Client: The target is a sugar metabolism transcriptional regulator from Pseudomonadota.

Target sequence: MILSELRDYLKTNQRAALIDLSHRFDADPDALRGMLDKWVAKGKVEKLPQGSPCGGGCCKCDPATTEIYEWVG

Starting binder: GIKKLLKRIYEIDEGNENVVVWEKGDLVYIDIELEDDSFAEIVFDKKRRSVDIKSKEGVIKSNKIELLEELLKRLEGKSDKEISEIIKEFIKNN

Predicted complex (target, then binder):
């Protein structure tokens, strides 16, 4: 189930870029953003400032378009 | 009906910090954090009128939406601790 799998992944890894989640779950970024925003509204997830580093050595990440979410709850 | 069921789902979402509801198309996903750090996962298919409920206690797969309605009625007005206990018992008994 995509919602629970997304939650488990983010809880385990602490941070993930939306684009990486889209590739991992083979899911539309807009759908994933919708799910993540639900946890943000509940204070369980935080959307980090745009332009945060990709982490993990991706030199072609566009900071202006990189959306990073962090599990805080 | 489905309208009444959705109303109950969104009321529980609004009233409980450990409940997240996400709806796309015909599917409604409900993710509930339980007190033992496990989760209950509910997928309600509005078109097929089916419900899947999954946790570490077990799995319910049903084409009877009255089952989900009964569970949601029991969750109304309950604390997070009470919700955790109700869900665990519900899955064990069904």
């Amino acid at each position: 189930m995509i919602l629970s799998e997304l939650r488990d992944y983010l809880k385990t890894n602490q941070r993930a870029a939306l684009i990486d989640l889209s590739h991992r779950f083979d899911a539309d970024p807009d759908a994933l953003r919708g799910m993540l925003d639900k946890w943000v509204a509940k204070g369980k997830v935080e959307k980090l400032p745009q332009g945060s580093p990709c982490g993990g050595g991706c030199c072609k990440c566009d900071p202006a378009t990189t959306e990073i979410y962090e599990w805080v709850g | 009906g489905i309208k009444k069921l959705l109303k109950r789902i969104y009321e529980i979402d609004e009233g409980n910090e450990n409940v997240v509801v996400w709806e796309k198309g015909d599917l409604v996903y409900i993710d509930i954090e339980l007190e033992d750090d496990s989760f209950a996962e509910i997928v309600f298919d509005k078109k097929r009128r089916s419900v899947d409920i999954k946790s570490k206690e077990g799995v319910i797969k049903s084409n009877k939406i009255e089952l989900l309605e009964e569970l949601l009625k029991r969750l109304e007005g309950k604390s997070d601790k009470e919700i955790s206990e109700i869900i665990k018992e519900f899955i064990k008994n069904n």

Consultant: Structures and binding effects here are computed, not measured, and could be mistaken.

Client: I'm curious whether leucine in place of the binder's Ile12, glutamine in place of Asp13 and phenylalanine in place of Val19 leave the target bound more firmly.

Consultant: No, less firmly, by prediction. Binder Asp13 forms a salt bridge with target Lys42, which neutral glutamine cannot do. The binder shifts, and its backbone hydrogen bond at position 19 moves from target Lys42 to Lys38. Position 12 makes no lasting contact either way. We keep the starting design.

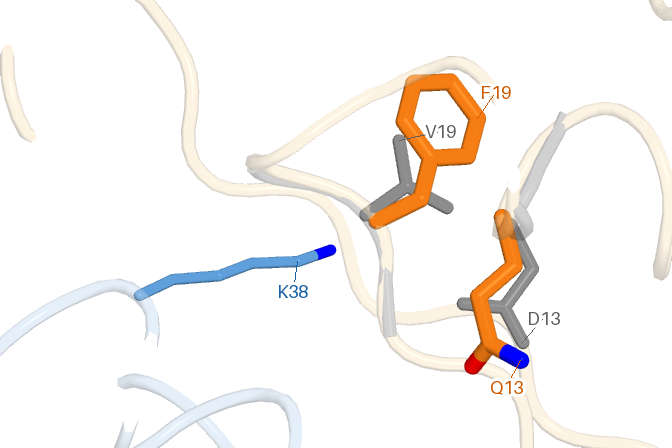
Glutamine in place of Asp13 and phenylalanine in place of Val19 near target Lys38, with the old binder overlaid on the new pose, old side chains gray, new ones orange and target residues blue. These views use one predicted model apiece and draw its polar contacts as dashes; a bond that most other predictions lack is treated as absent in the text.

Client: Do leucine in place of Val19, tyrosine in place of Trp22 and glutamate in place of Asp52 strengthen binding?

Consultant: No, predicted binding gets weaker. Binder Trp22 rests against the target's hydrophobic Leu3 and Met35, while tyrosine meets Ile2 instead, in an altered pose. Position 19 again switches to target Lys38, and position 52 stays off the interface. Any of the substitutions could contribute, and none is kept.

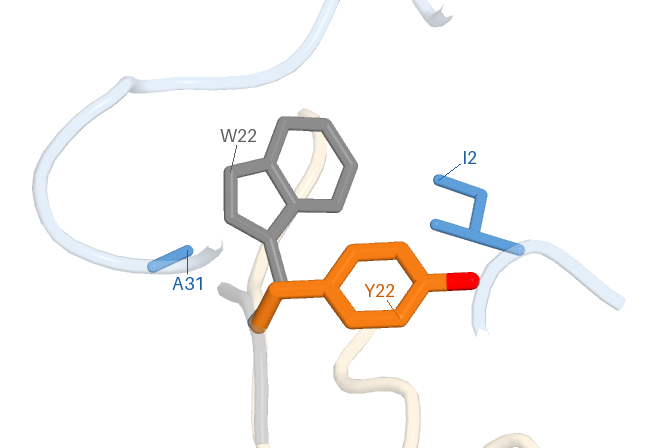
Tyrosine in place of Trp22 near target Ile2 and Ala31, with the old binder overlaid on the new pose.

Client: Explain whether glutamate in place of Asp13, leucine in place of Val19 and glutamine in place of Phe39 gain or lose affinity.

Consultant: The variant gains predicted affinity. The longer Glu13 forms its salt bridge with target Lys38 instead of Lys42, and both it and Leu19 retain backbone hydrogen bonds to Lys42. Gln39 lies against target Arg7 as phenylalanine did, but its amide adds a hydrogen bond. Binder Asp31 also gains a bond to target Ser4, though binder Glu33 loses its pairing with Lys44. Together, these substitutions give the best design so far.

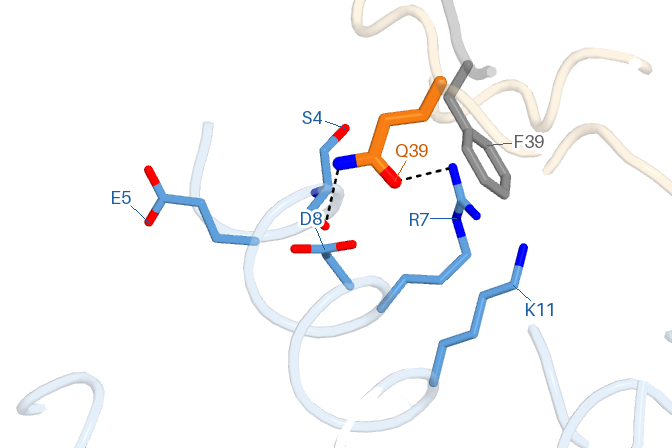
Glutamine in place of Phe39, with target Ser4, Arg7 and Asp8.

Client: Quick check on glutamate in place of Asn16, methionine in place of Trp22 and tyrosine in place of Gln39: gain, loss, or wash?

Consultant: A predicted loss. Met22 touches target Met35 but lacks the broad ring that also covered Leu3. Tyr39 leans on target Arg7 without glutamine's hydrogen bond, and binder Asp31 loses its bond to Ser4. Glu16 preserves the backbone bond to target Lys42, so the other substitutions seem likelier causes.

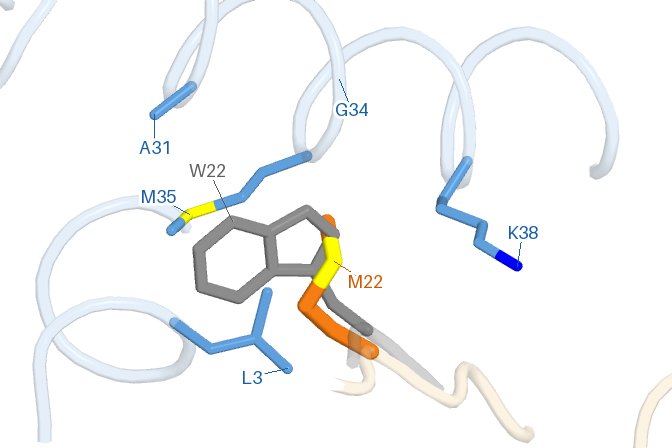
Methionine in place of Trp22, with target Leu3 and Met35.

Client: Is the target held more firmly with leucine in place of Asp31, phenylalanine in place of Glu33 and serine in place of Glu41?

Consultant: No, far less firmly in the prediction, which finds no reliable arrangement. In the best design so far, these binder acids engage the target: Asp31 pairs with Arg7, Glu33 with Lys11, and Glu41 hydrogen-bonds to the backbone of Met1. Removing so much negative charge opposite basic residues plausibly explains it.

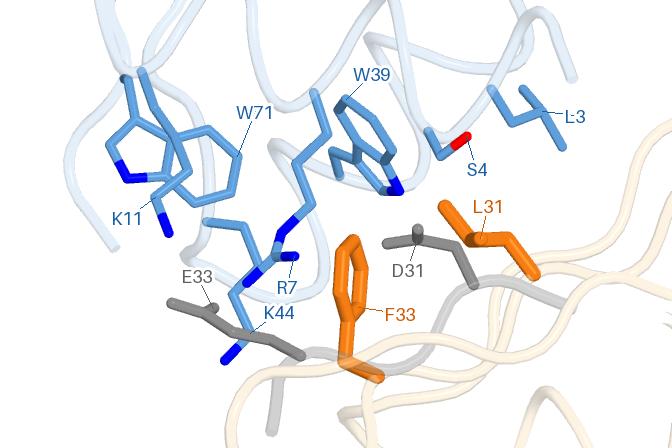
Leucine in place of Asp31 and phenylalanine in place of Glu33, with target Leu3, Arg7 and Lys11.

Client: Does binding strengthen with glutamate in place of Val20, asparagine in place of Asp31 and histidine in place of Glu41?

Consultant: No, computed binding gets much weaker, with no dependable pose. Binder Val20 nestles against target Lys38, Trp39 and Lys42, where a charge may be hard to bury despite the lysines. Asn31 cannot form the salt bridge to target Arg7, and Glu41 is again removed.

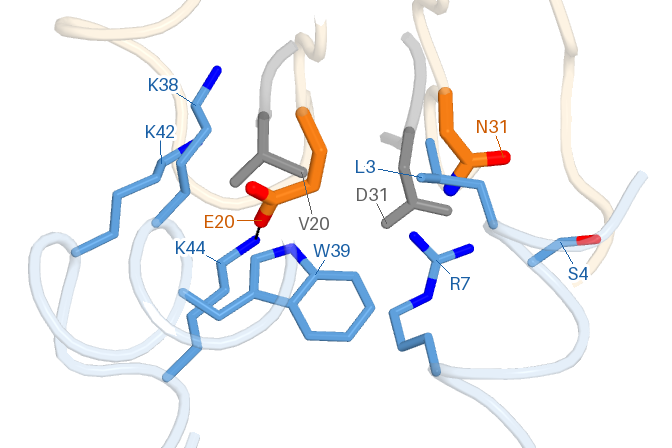
Glutamate in place of Val20 and asparagine in place of Asp31, with target Arg7, Lys38, Trp39 and Lys42.

Client: What happens to affinity with glutamine in place of Glu13, glutamine in place of Lys24 and arginine in place of Glu41?

Consultant: Predicted affinity drops sharply, and the binder's placement becomes uncertain. Gln13 gives up the charge that paired with target Lys38. Arg41 reverses the charge beside target Met1 and Ser4, where an acid had accepted a backbone hydrogen bond. Binder Lys24 had no lasting contact to lose.

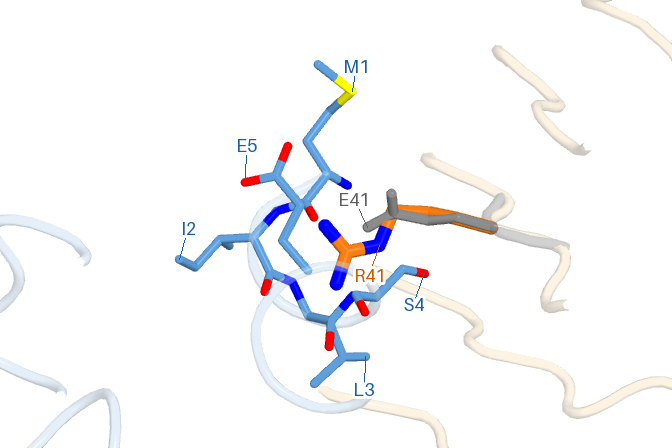
Arginine in place of Glu41 near target Met1 and Ser4, with the variant overlaid on the earlier design's pose.

Client: Aspartate in place of Glu17, leucine in place of Lys24 and alanine in place of Tyr29: gain, loss, or wash?

Consultant: A loss, as modelled. Ala29 still touches target Leu3 but offers much less surface than tyrosine. Binder Asp31 also loses its Ser4 bond and its packing against target Leu3 and Arg7, though binder Glu33 regains Lys44. Asp17 and Leu24 only graze the target, so I suspect the missing ring.

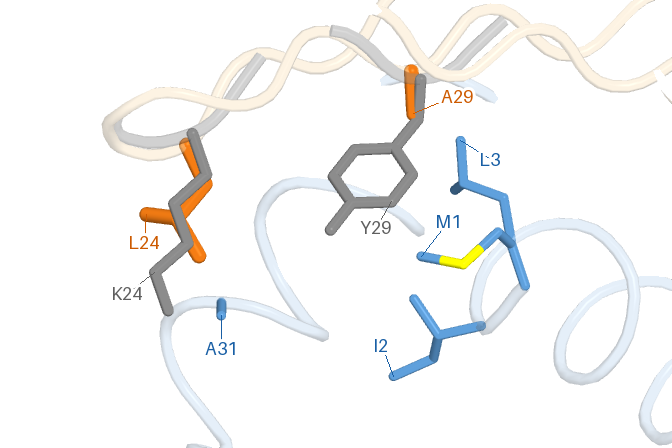
Alanine in place of Tyr29 and leucine in place of Lys24, with target Leu3 and Ala31.

Client: I'm curious whether glutamine in place of Asn16, tyrosine in place of Trp22 and tryptophan in place of Val43 give a firmer hold.

Consultant: No, the predicted hold is about as firm. Gln16 keeps the backbone bond to target Lys42. Tyr22 covers target Leu3 and Met35, as tryptophan did, plus Gly34, suggesting that either ring can serve here. Trp43 gives up only a faint contact with target Met1. The best design so far is unchanged.

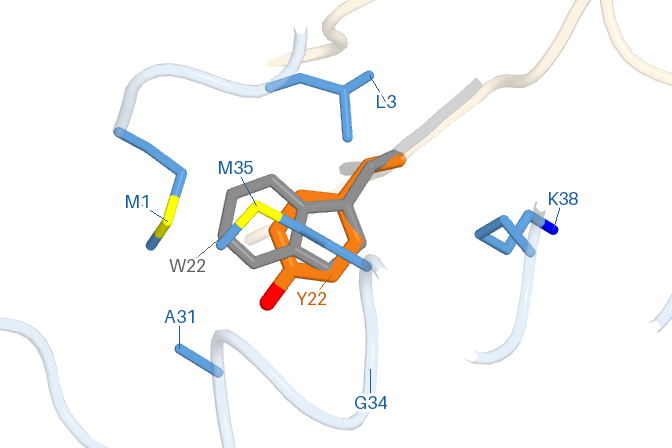
Tyrosine in place of Trp22, with target Leu3, Gly34 and Met35.

Client: Do glutamine in place of Asp31, glutamate in place of Asp37 and glutamine in place of Lys54 strengthen binding?

Consultant: Yes, predicted binding strengthens greatly. Gln31 gives up aspartate's links to target Ser4 and Arg7, stays against Leu3, and now packs against and hydrogen-bonds to Trp39. Binder Glu33 takes over the Arg7 salt bridge, leaving Lys11, and touches Trp71. Position 37 trades a salt bridge with target Lys11 for a backbone bond to Arg7, while Gln54 newly reaches Met1.

Binder Gln39 loses its Arg7 bond and now bonds to target Ser4 and Asp8. The polar network seems to fit better, although no single substitution can take the credit. This becomes the best design so far.

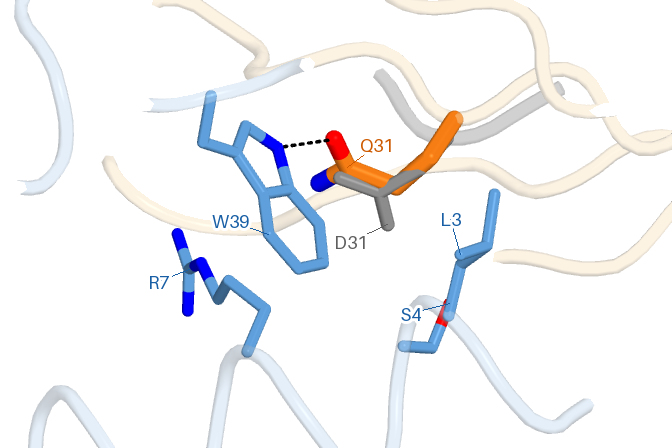
Glutamine in place of Asp31, with target Leu3, Ser4, Arg7 and Trp39.

Client: Explain whether aspartate in place of Glu33, tryptophan in place of Glu41 and histidine in place of Ile53 gain or lose affinity.

Consultant: They lose a great deal of predicted affinity, leaving no trustworthy pose. Binder Glu41 now hydrogen-bonds to the backbone of target Leu3 and Ser4 and to the Ser4 side chain. An acid suits the exposed backbone amides at a helix's start, and tryptophan cannot accept those bonds. Asp33 may be too short for target Arg7. Binder Ile53 only brushed Met1.

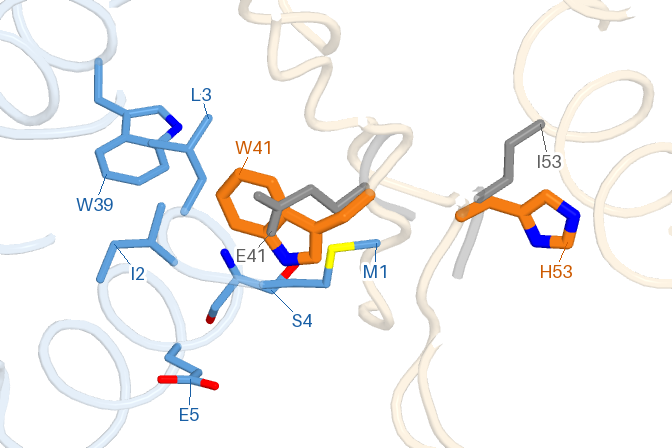
Tryptophan in place of Glu41 and histidine in place of Ile53 near target Met1, Leu3 and Ser4, with the variant overlaid on the earlier design's pose.

Client: Quick check on valine in place of Glu33, histidine in place of Gln39 and asparagine in place of Val43: gain, loss, or wash?

Consultant: A large predicted loss, with no settled binding mode. Val33 cannot pair with target Arg7, His39 may not reproduce glutamine's bonds to Ser4 and Asp8, and Asn43 puts a polar group where valine met the target's greasy Met1.

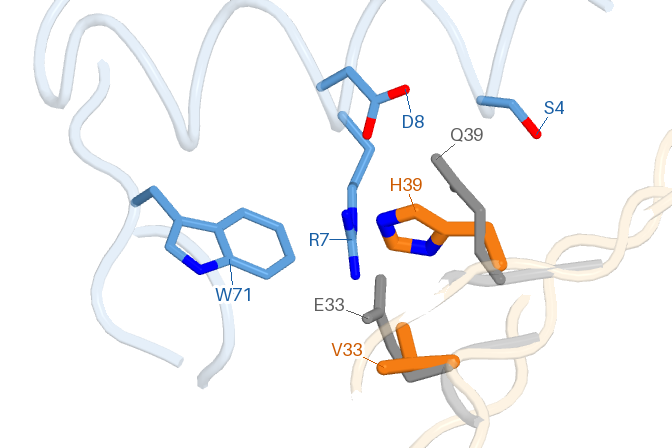
Histidine in place of Gln39 and valine in place of Glu33 near target Ser4, Arg7, Asp8 and Trp71, with the variant overlaid on the earlier design's pose.

Client: Would glutamine in place of Val20, lysine in place of Glu33 and aspartate in place of Glu37 leave the target bound more firmly?

Consultant: No, much less firmly by prediction, and the pose is unresolved. Lys33 would face target Arg7 with a like charge, and Gln20 makes the contact with target Lys38 and Trp39 more polar. Earlier designs accommodated Asp37, so it is a weaker suspect.

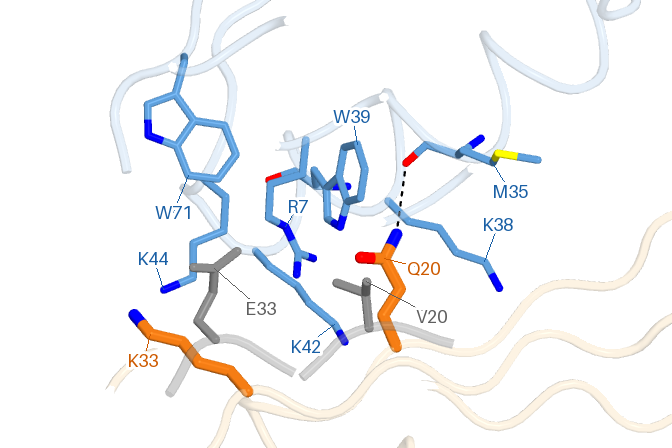
Glutamine in place of Val20 and lysine in place of Glu33, with target Arg7, Lys38 and Trp39.

Client: Do arginine in place of Glu37, tyrosine in place of Gln39 and methionine in place of Gln54 strengthen binding?

Consultant: No, modelled binding gets far weaker, without a convincing complex. Arg37 brings positive charge near target Arg7, and Tyr39 removes the amide that bonded to Ser4 and Asp8. Met54 could in principle still pack against target Met1, but its effect cannot be separated.

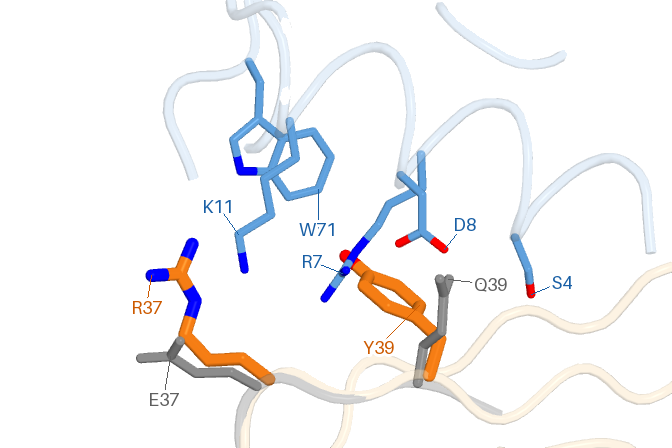
Tyrosine in place of Gln39 and arginine in place of Glu37 near target Ser4, Arg7 and Asp8, with the variant overlaid on the earlier design's pose.

Client: How does affinity respond to glutamate in place of Gln31, glycine in place of Glu37 and phenylalanine in place of Gln39?

Consultant: It falls steeply in the prediction, with no clear docking position. Glu31 would put a charge against target Leu3 and Trp39, and Gly37 may loosen the strand that bonds to Arg7. Phe39 was accommodated in the starting design, but it cannot supply the side-chain hydrogen bonds Gln39 now makes.

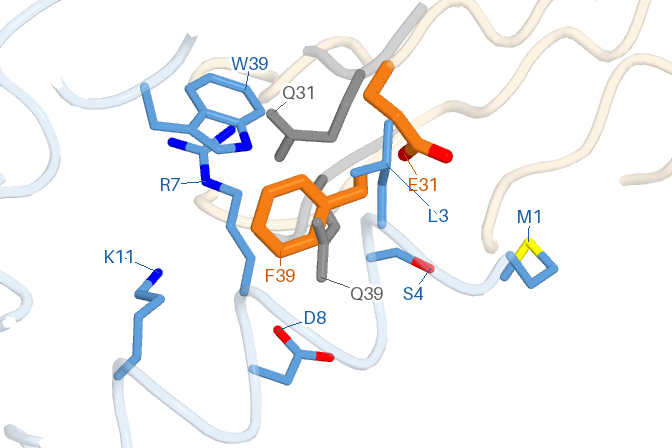
Phenylalanine in place of Gln39 and glutamate in place of Gln31, with target Leu3, Ser4, Asp8 and Trp39.

Client: Isoleucine in place of Val20, aspartate in place of Val21 and tryptophan in place of Val43: gain, loss, or wash?

Consultant: A large computed loss, again without a reliable pose. Binder Val21 bonds through its backbone to target Lys38, and aspartate, which favors strands poorly, may disturb that geometry. Ile20 could crowd target Lys38 and Trp39. Trp43 was tolerated earlier, but valine there now packs against target Met1. The contacts don't single out a cause.

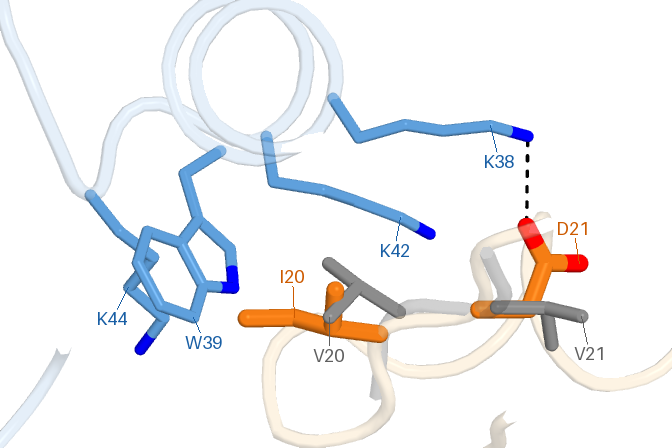
Isoleucine in place of Val20 and aspartate in place of Val21, with target Lys38 and Trp39.

Client: Which design comes out best overall?

Consultant: The one carrying Glu13, Leu19, Gln31, Glu37, Gln39 and Gln54, which is predicted to bind far better than the start.

Final binder: GIKKLLKRIYEIEEGNENLVVWEKGDLVYIQIELEDESQAEIVFDKKRRSVDIQSKEGVIKSNKIELLEELLKRLEGKSDKEISEIIKEFIKNN

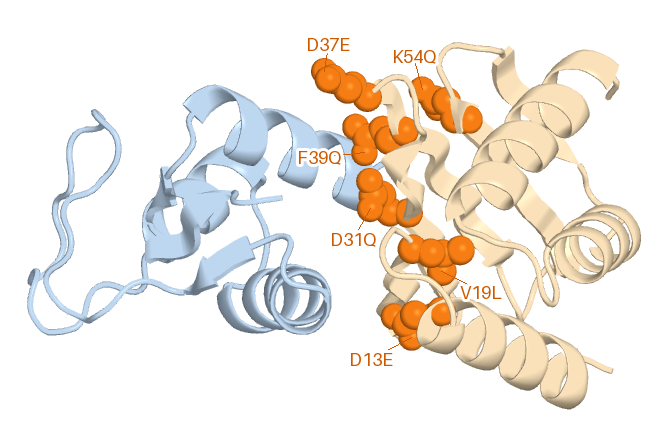
The whole final complex, with the target pale blue, the binder pale orange and side chains that differ from the start as orange spheres.

Client: What does this target want from a binder?

Consultant: The predictions favor a sheet that combines nonpolar packing with well-placed acids and amides. Binder Val20 supplies a compact hydrophobic group against target Lys38 and Trp39. Aromatic rings at binder positions 22 and 29 cover target Leu3, with Met35 and Ile2 alongside, while Val43 and Gln54 meet Met1.

Among the binder's polar residues, they favor Glu41 at the start of the target's first helix, Glu33 opposite Arg7, Gln31 against Trp39, and Gln39 beside Ser4 and Asp8. Binder Glu13 pairs with target Lys38, and backbone bonds from positions 13, 16, 19, 21 and 37 hold target Lys42, Lys38 and Arg7.

They disfavor positive charges facing Arg7, polar residues at binder positions 20 and 21, losing the rings at 22 or 29, and replacing Gln39 with a ring. Every variant that replaced Glu33 or Glu41 is predicted to bind far worse. Because substitutions always came in groups, these preferences for individual positions remain inferences.